# Tuning a helical minibinder against a prophage protein

Our target is a prophage protein, or possibly one domain of it. Its site is a largely hydrophobic patch, built from helices and neighboring loops, with charged side chains around the rim.

Here is the target: MTSKATTMKVSFGGLQLDLRLGARDIVRVERRLNESMVNMFVSSEGGMKLPPANKLLIVLQEANQTHGVSDDDLIEAFDKFLSAGKTPMDLMKIVQDLLDQAGFLGSKTEATKTEKVSGNVVSLDTPTEPTSDLD

And here is our starting design, a minibinder of 85 residues: SLEELKKKFRETMNYLRFLRRFFNREEKRVEKMLKEVEESEDFDEELYEFLLEKLREVRRALRIKPRSKRRFLKRFRKRLREELQ

Backbone model:
Amino acid sequence: MTSKATTMKVSFGGLQLDLRLGARDIVRVERRLNESMVNMFVSSEGGMKLPPANKLLIVLQEANQTHGVSDDDLIEAFDKFLSAGKTPMDLMKIVQDLLDQAGFLGSKTEATKTEKVSGNVVSLDTPTEPTSDLD
Amino acid sequence: SLEELKKKFRETMNYLRFLRRFFNREEKRVEKMLKEVEESEDFDEELYEFLLEKLREVRRALRIKPRSKRRFLKRFRKRLREELQ
């Protein structure tokens, strides 16, 4: 008998990523973001926004089960992704699919008790104008 | 071009539908976890307070009015009408 965790396999800028977002992965994402996954999509003025690419790449990095992929490798892959004619919205689509899968798989257990995101204004949220994400 | 506008519209609508789906799932998940903590023999007050804060967060996100969606749709419809005239 074999037991496997289900992953989402994605080709991203020349990398082959095996993506899965379990509870421990989500904790690592929120620590790196210094904010919750929910707040990543909410502007400081209370509207919905498209997260900037660096936050989306953090989600991919922490979700990736493939060994040996550094942050710099992922940034380089993103450059190749864009050069191939993809857009930041294409990156968001990958993240959407990942989060949809994680919602199905993560309906049971939750982030650890000790996780704290206490920043009042998250700098990664502030540079984006409220309306630019929607045109 | 019109095809580019249609593609952008579809992408935006798919994104907004995803956000609603994601926030709804998060609310239900956190509510379930709160019930489990409340019913546990070893009540973990720290975890309970954490989950309450997360629930407040997601409920605030769910109450966000779709003004950005309305503004986008209004501008998109205006552009589309101009292209079809």

Every structure and binding outcome here comes from computational prediction, and none has been measured.

Let's get our bearings. The binder's first helix lays Y15, F18, L19, F22 and F23 across a target surface that includes V38, F41, M48, M92 and L99. Its R21 and R25 both pair with target D100, while its second helix contributes K54, E57, V58 and I64. Each trial mutates the best design so far, which we call the parent sequence, and is judged against it.

## Trial 1: F23Y

When F23Y is introduced, the predicted complex is much weaker. In the parent, F23 on the first helix rests against target V38, F41 and M48; with tyrosine, the binder cannot be placed reliably. The only addition is a hydroxyl, which plausibly costs too much to bury among these greasy neighbors.

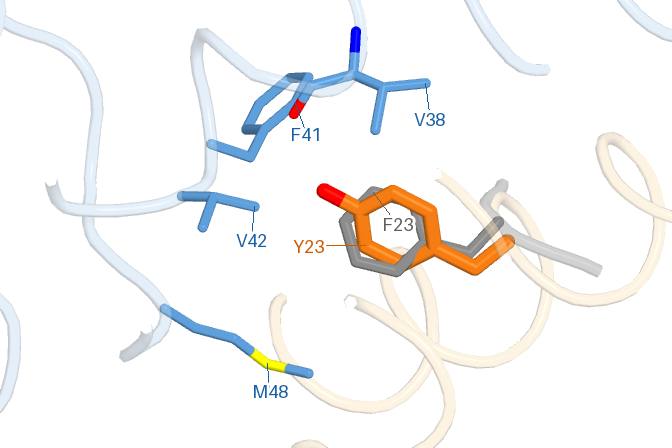
F23Y is overlaid on the parent's pose, with the old side chain in gray, the new one in orange, and target V38, F41, V42 and M48 in blue. Only one of the repeated predictions is pictured each time, with dashes for its possible hydrogen bonds; the text goes by what most predictions agree on, which may be fewer bonds.

## Trial 2: L19G+R25K

The L19G+R25K variant shows far poorer predicted binding, and its docking is uncertain. Glycine removes the binder side chain that touches target F41 and M48, and may loosen the first helix. Lysine keeps the charge of binder R25 but may not reproduce its bonds to the side chain and backbone of target D100. Either mutation could be responsible.

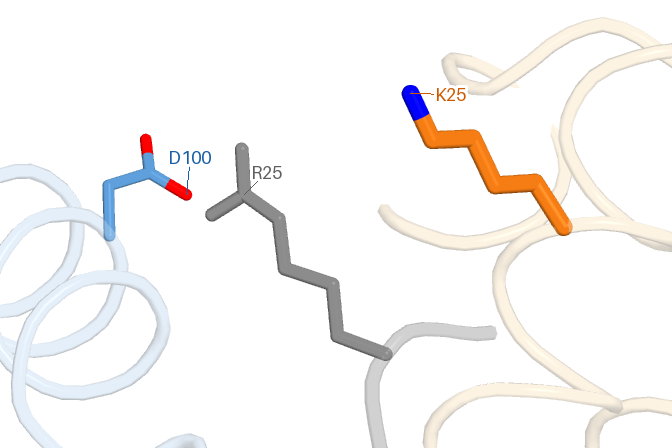
R25K is shown in the parent's pose beside target D100.

## Trial 3: E57Q

Following E57Q, the modelled complex is less stable. E57, on the binder's second helix, hydrogen-bonds to target S36, whereas the variant has no dependable placement. Glutamine can hydrogen-bond too, but a charged carboxylate may be the better partner for that serine.

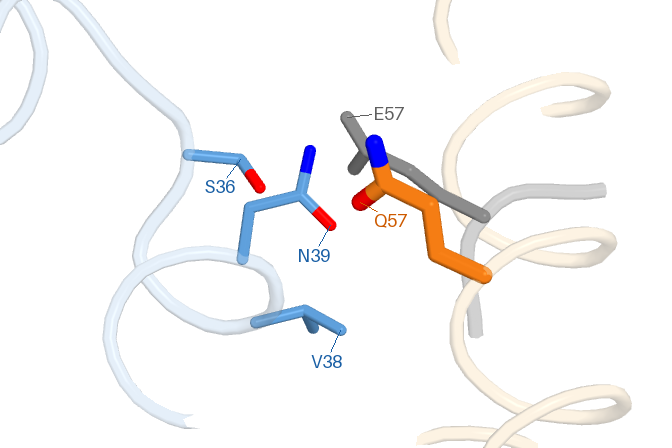
E57Q is superimposed on the parent's pose near target S36, V38 and N39.

## Trial 4: M33L

For M33L, the prediction flags little or no change in affinity. The binder shifts somewhat, but neither methionine nor leucine at this first-helix position keeps contact with the target. A conservative swap away from the interface seems tolerated, and with nothing gained we keep the parent sequence.

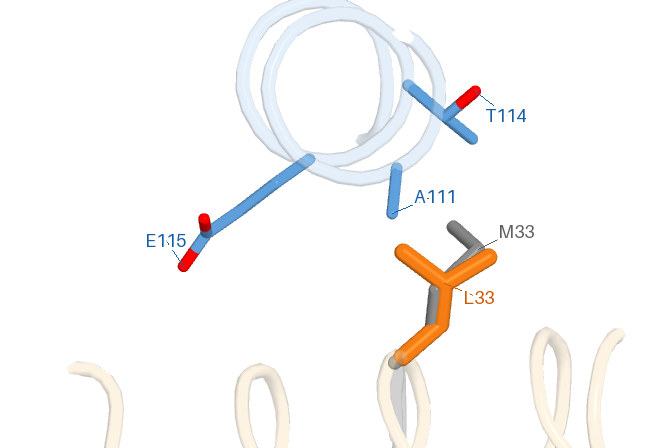
M33L appears with target A111, T114 and E115, the parent overlaid on the variant's pose.

## Trial 5: F72N

With F72N in place, the computed complex is much weaker. Binder F72, in the second helix, has no lasting target contact, yet the variant loses any well-defined docking. The contacts don't explain this; perhaps the ring supports the binder's own fold in a way that a small polar asparagine cannot.

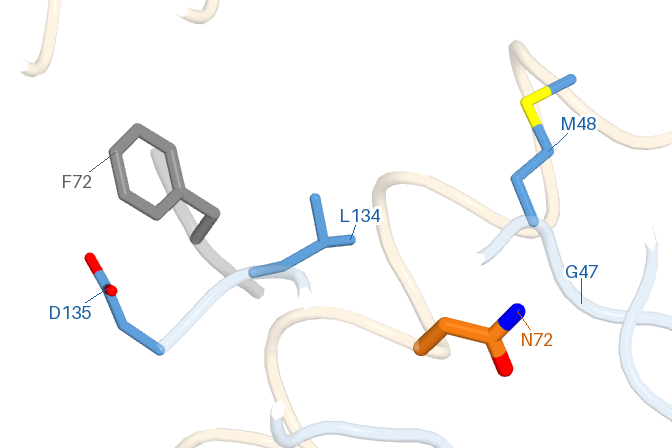
F72N is laid onto the parent's pose with target G47, M48, L134 and D135.

## Trial 6: K8A+F23Y

The K8A+F23Y variant shows poorer predicted binding, with no trustworthy arrangement on the target. Again we alter the binder ring that meets target V38, F41 and M48. The loss is smaller than with F23Y alone, but binder K8, early in the first helix, has no regular target partner to tell us why.

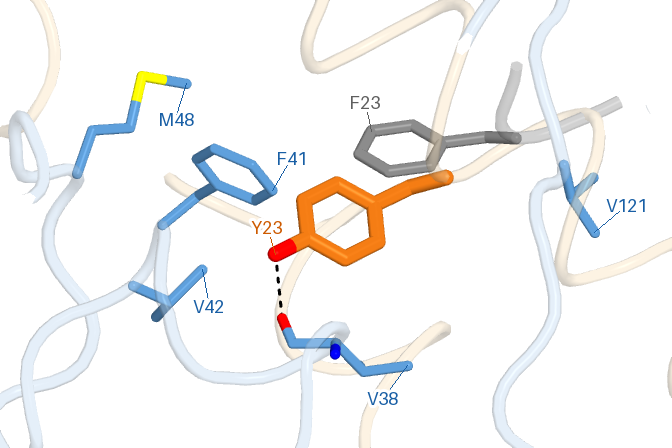
F23Y is seen with target V38, F41, V42, M48 and V121.

## Trial 7: Y15L+F23Y

Following Y15L+F23Y, the complex is predicted to be far less stable, and its geometry is unresolved. Binder Y15 ordinarily touches target F41, K49, L50, M89 and M92, and hydrogen-bonds to the backbone of that lysine. Leucine offers neither ring nor hydroxyl. Still, F23Y does great harm by itself, so we cannot assign leucine's share.

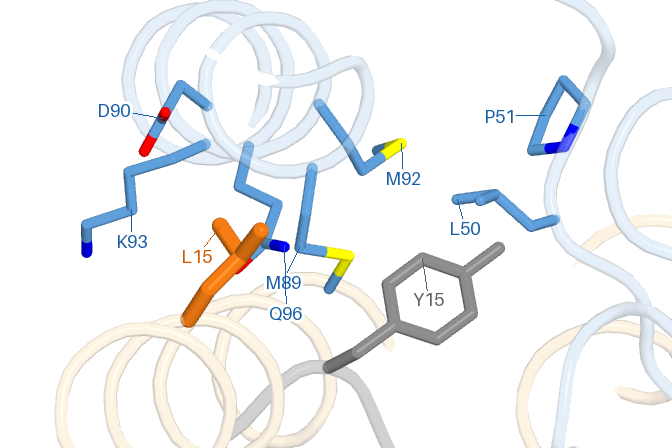
Y15L is placed in the parent's pose near target L50, P51, M89 and M92.

## Trial 8: Y15W+D44W

Y15W+D44W is flagged for a large predicted loss of affinity. No clear binding mode emerges. Tryptophan may be too bulky for the space that binder Y15 fills between target L50, M89 and M92. Binder D44 sits in a loop without sustained target contact, where a big hydrophobic ring could cause trouble of its own.

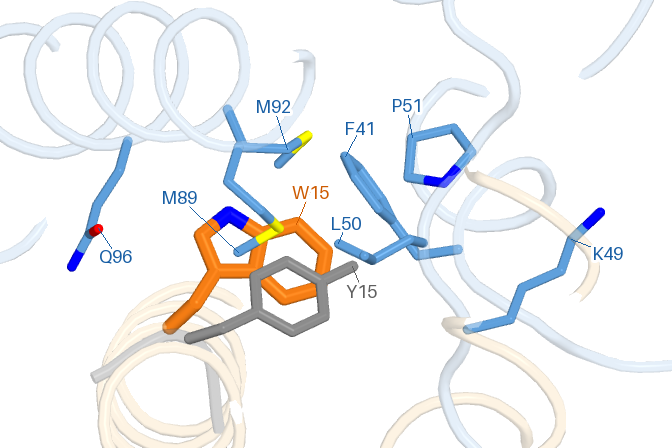
Y15W is shown among target F41, K49, L50, M89 and M92.

## Trial 9: F23E+K54E

When F23E+K54E is introduced, the modelled complex is much weaker, and the binder finds no convincing position. We have two suspects. F23E brings a charge to hydrophobic target V38, F41 and M48, while K54E turns the second helix's salt bridge with target E30 into a potential repulsion.

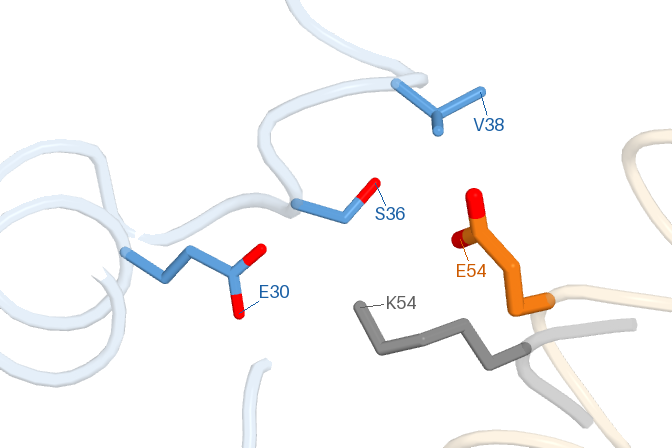
K54E is overlaid on the parent's pose beside target E30, S36 and V38.

## Trial 10: K8Y

The K8Y variant shows poorer computed binding. The binder moves on the target, but neither lysine nor tyrosine holds a contact from this spot, so the contacts leave the loss unexplained.

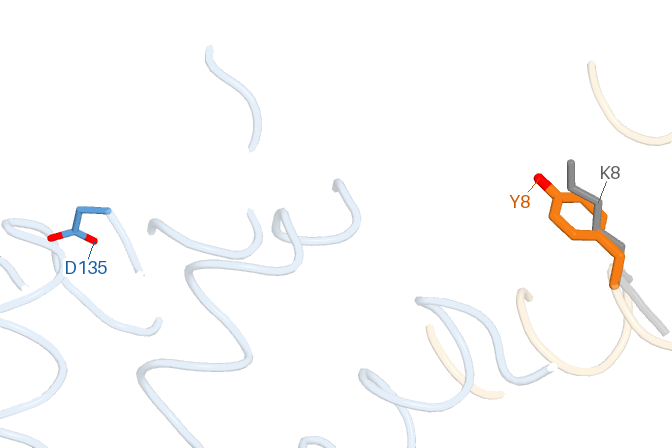
K8Y is drawn with target D135.

## Trial 11: E26M

Following E26M, the predicted complex is less stable. E26, on the binder's first helix, leans on target V38; methionine instead meets target L99, with the binder docked differently. A greasier side chain near a greasy site may simply encourage another, less favorable arrangement.

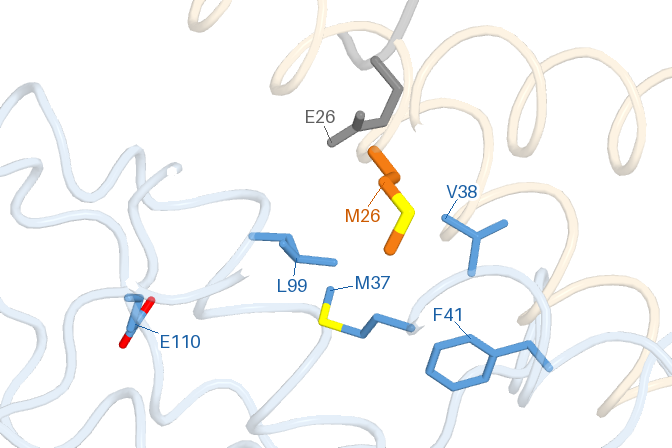
E26M appears with target M37, V38, F41, L99 and E110.

## Trial 12: R25N

For R25N, the prediction flags a gain in affinity. Binder R25 makes a salt bridge and a backbone hydrogen bond with target D100. Asparagine instead hydrogen-bonds to the backbone of target G103 and F104, and nestles against F104 and L105 in the same loop.

As the binder shifts, its F18 and R21 reach target L105 and its F22 reaches target F104, although R21 loses its own bridge to target D100. The short amide seems well suited to holding this loop, and the added packing apparently outweighs the lost charge pairs. We carry R25N forward in the new parent sequence.

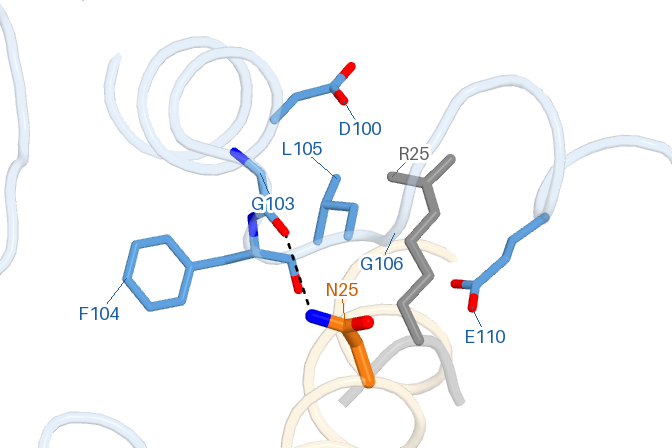
R25N is shown with target D100, G103, F104, L105 and G106.

## Trial 13: Y15W+S68T

Once Y15W+S68T is introduced, the computed complex is much weaker, with no reliable docking. Binder Y15 still bonds to the backbone of target K49 in the parent, while S68, on the second helix, only grazes target G47 and M48. Both tryptophan variants at position 15 fare badly, which suggests a poor fit, though neither isolates that mutation.

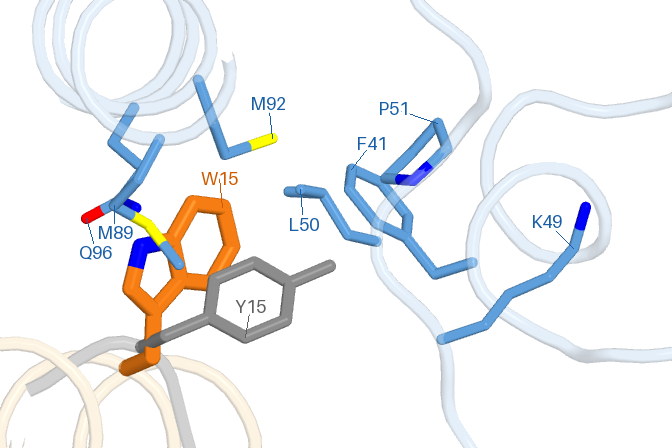
Y15W is set into the parent's pose among target F41, K49, L50, M89 and M92.

## Trial 14: E46D+K65L

The E46D+K65L variant shows far better predicted binding. Both mutations lie in the second helix, where position 46 has no persistent target contact before or after. Binder K65 merely brushes target M48, but leucine settles against it, a natural match for methionine.

The binder also adjusts: its S68 hydrogen-bonds to the backbone of target M48, its E11 meets target K93, and its R21 regains the salt bridge with target D100. Leucine is the more visible explanation, but we cannot separate it from E46D. Both join R25N in the parent sequence.

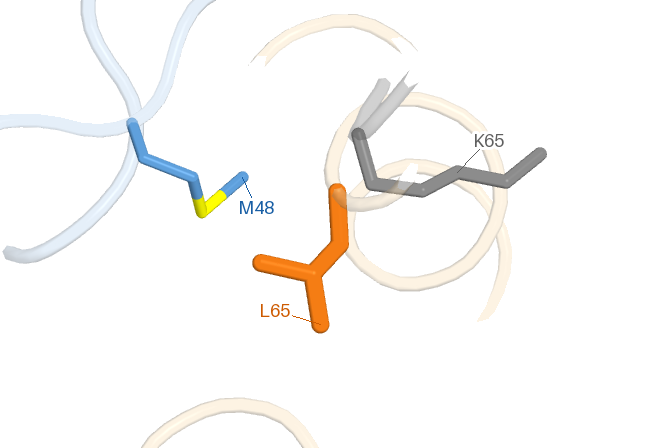
K65L is shown beside target M48, with the parent overlaid on the variant's pose.

## Trial 15: K69L

Following K69L, the modelled complex is about equally stable. This second-helix lysine has no steady partner, whereas leucine reaches target L124. After a shift, binder R17 hydrogen-bonds to the backbone of target T126, and binder E57 to target N39, while binder E11 leaves target D90 and K93. These changes may cancel out, and the parent sequence stays.

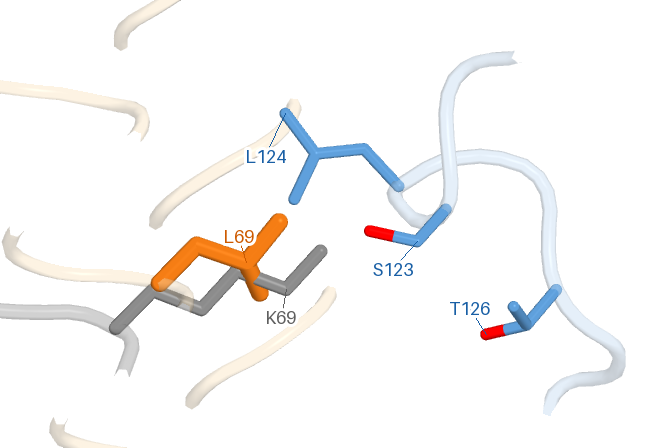
K69L is drawn with target S123, L124 and T126.

## Trial 16: R60V

R60V is flagged as making little difference to predicted affinity. Binder R60, on the second helix, only skims target V42, S43, S44 and G46, and valine keeps no contact. Binder E11 again drifts from target D90 and K93. None of this seems to matter much overall, and we leave the mutation behind.

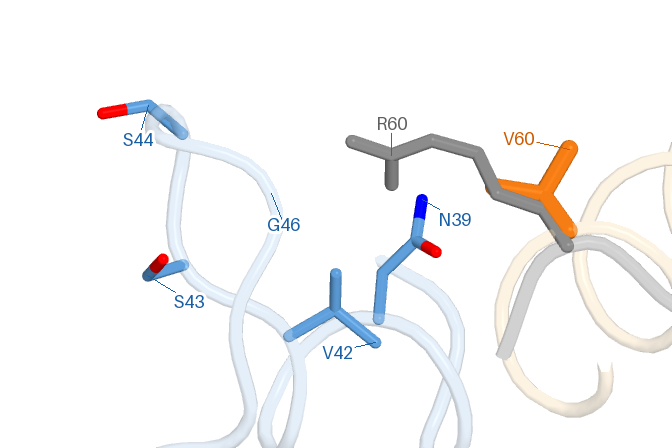
R60V appears near target N39, V42, S43, S44 and G46.

## Trial 17: L16F+F23W

When L16F+F23W is introduced, the predicted complex is much weaker. Binder position 16 goes from a glancing touch to packing against target M48. Binder W23 retains target F41 and M48, adds V42, and trades packing on target V38 for a hydrogen bond to its backbone. That sounds respectable, so contacts alone don't explain the loss. The binder does shift, perhaps because one or both larger rings crowd the interface.

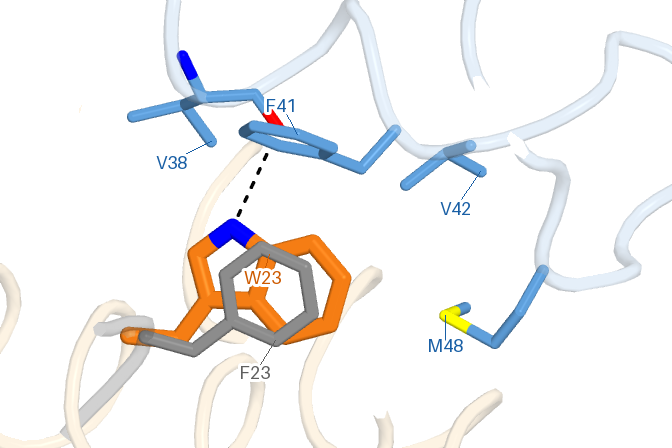
F23W is shown among target V38, F41, V42 and M48.

## Trial 18: F22T

The F22T variant shows far poorer modelled binding. Binder F22 sits among target M37, V38, F41, L99, F104 and L105, whereas threonine only just reaches target D100. Binder F18 picks up D100 as well, but both it and R21 lose target L105. The ring probably fills a hydrophobic hollow and helps keep the target loop in place.

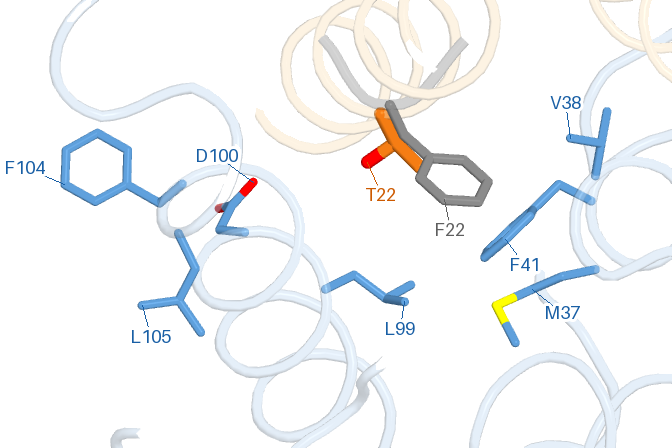
F22T is seen with target M37, V38, F41, L99, D100, F104 and L105.

## What this target wants from a binder

The best design overall is R25N+E46D+K65L, with a confidently modelled interface and far better predicted binding than the start.

Here is its sequence: SLEELKKKFRETMNYLRFLRRFFNNEEKRVEKMLKEVEESEDFDEDLYEFLLEKLREVRRALRILPRSKRRFLKRFRKRLREELQ

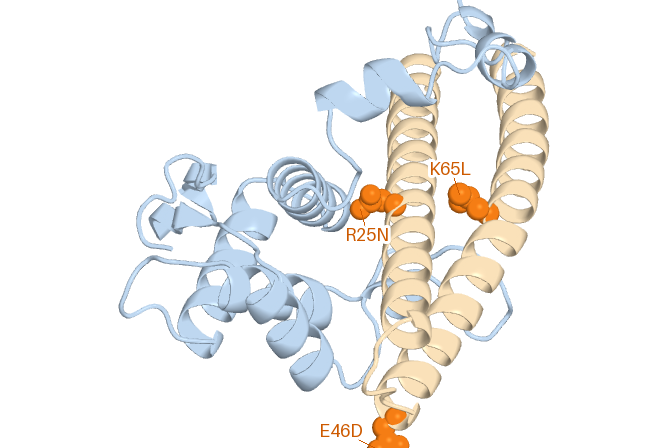
The final complex has the target in pale blue and the binder in pale orange, with side chains changed from the start as orange spheres.

The predictions favor a hydrophobic face on the binder's first helix, with Y15, F18, L19, F22 and F23 gathered around target F41. Single mutations make the clearest case for phenylalanine at 22 and 23. Support for Y15 and L19 comes from paired mutations, and for F18 from contacts alone.

Around that core, they favor a short amide at binder position 25 to meet the backbone of target F104, and glutamate at binder positions 26 and 57, facing target V38 and S36. The best design also keeps positive charges at 21 and 54, opposite target D100 and E30. It covers target M48 with leucine at 65, a choice tested only alongside aspartate at 46.

What should we avoid? The predictions argue against a small polar residue at binder position 22, a hydroxyl at 23, and probably charge or extra bulk there too. They also caution against assuming that binder residues without target contacts, such as K8 and F72, are free to change. Above all, they favor keeping the aromatic core intact and fitting its edges to the target's loops.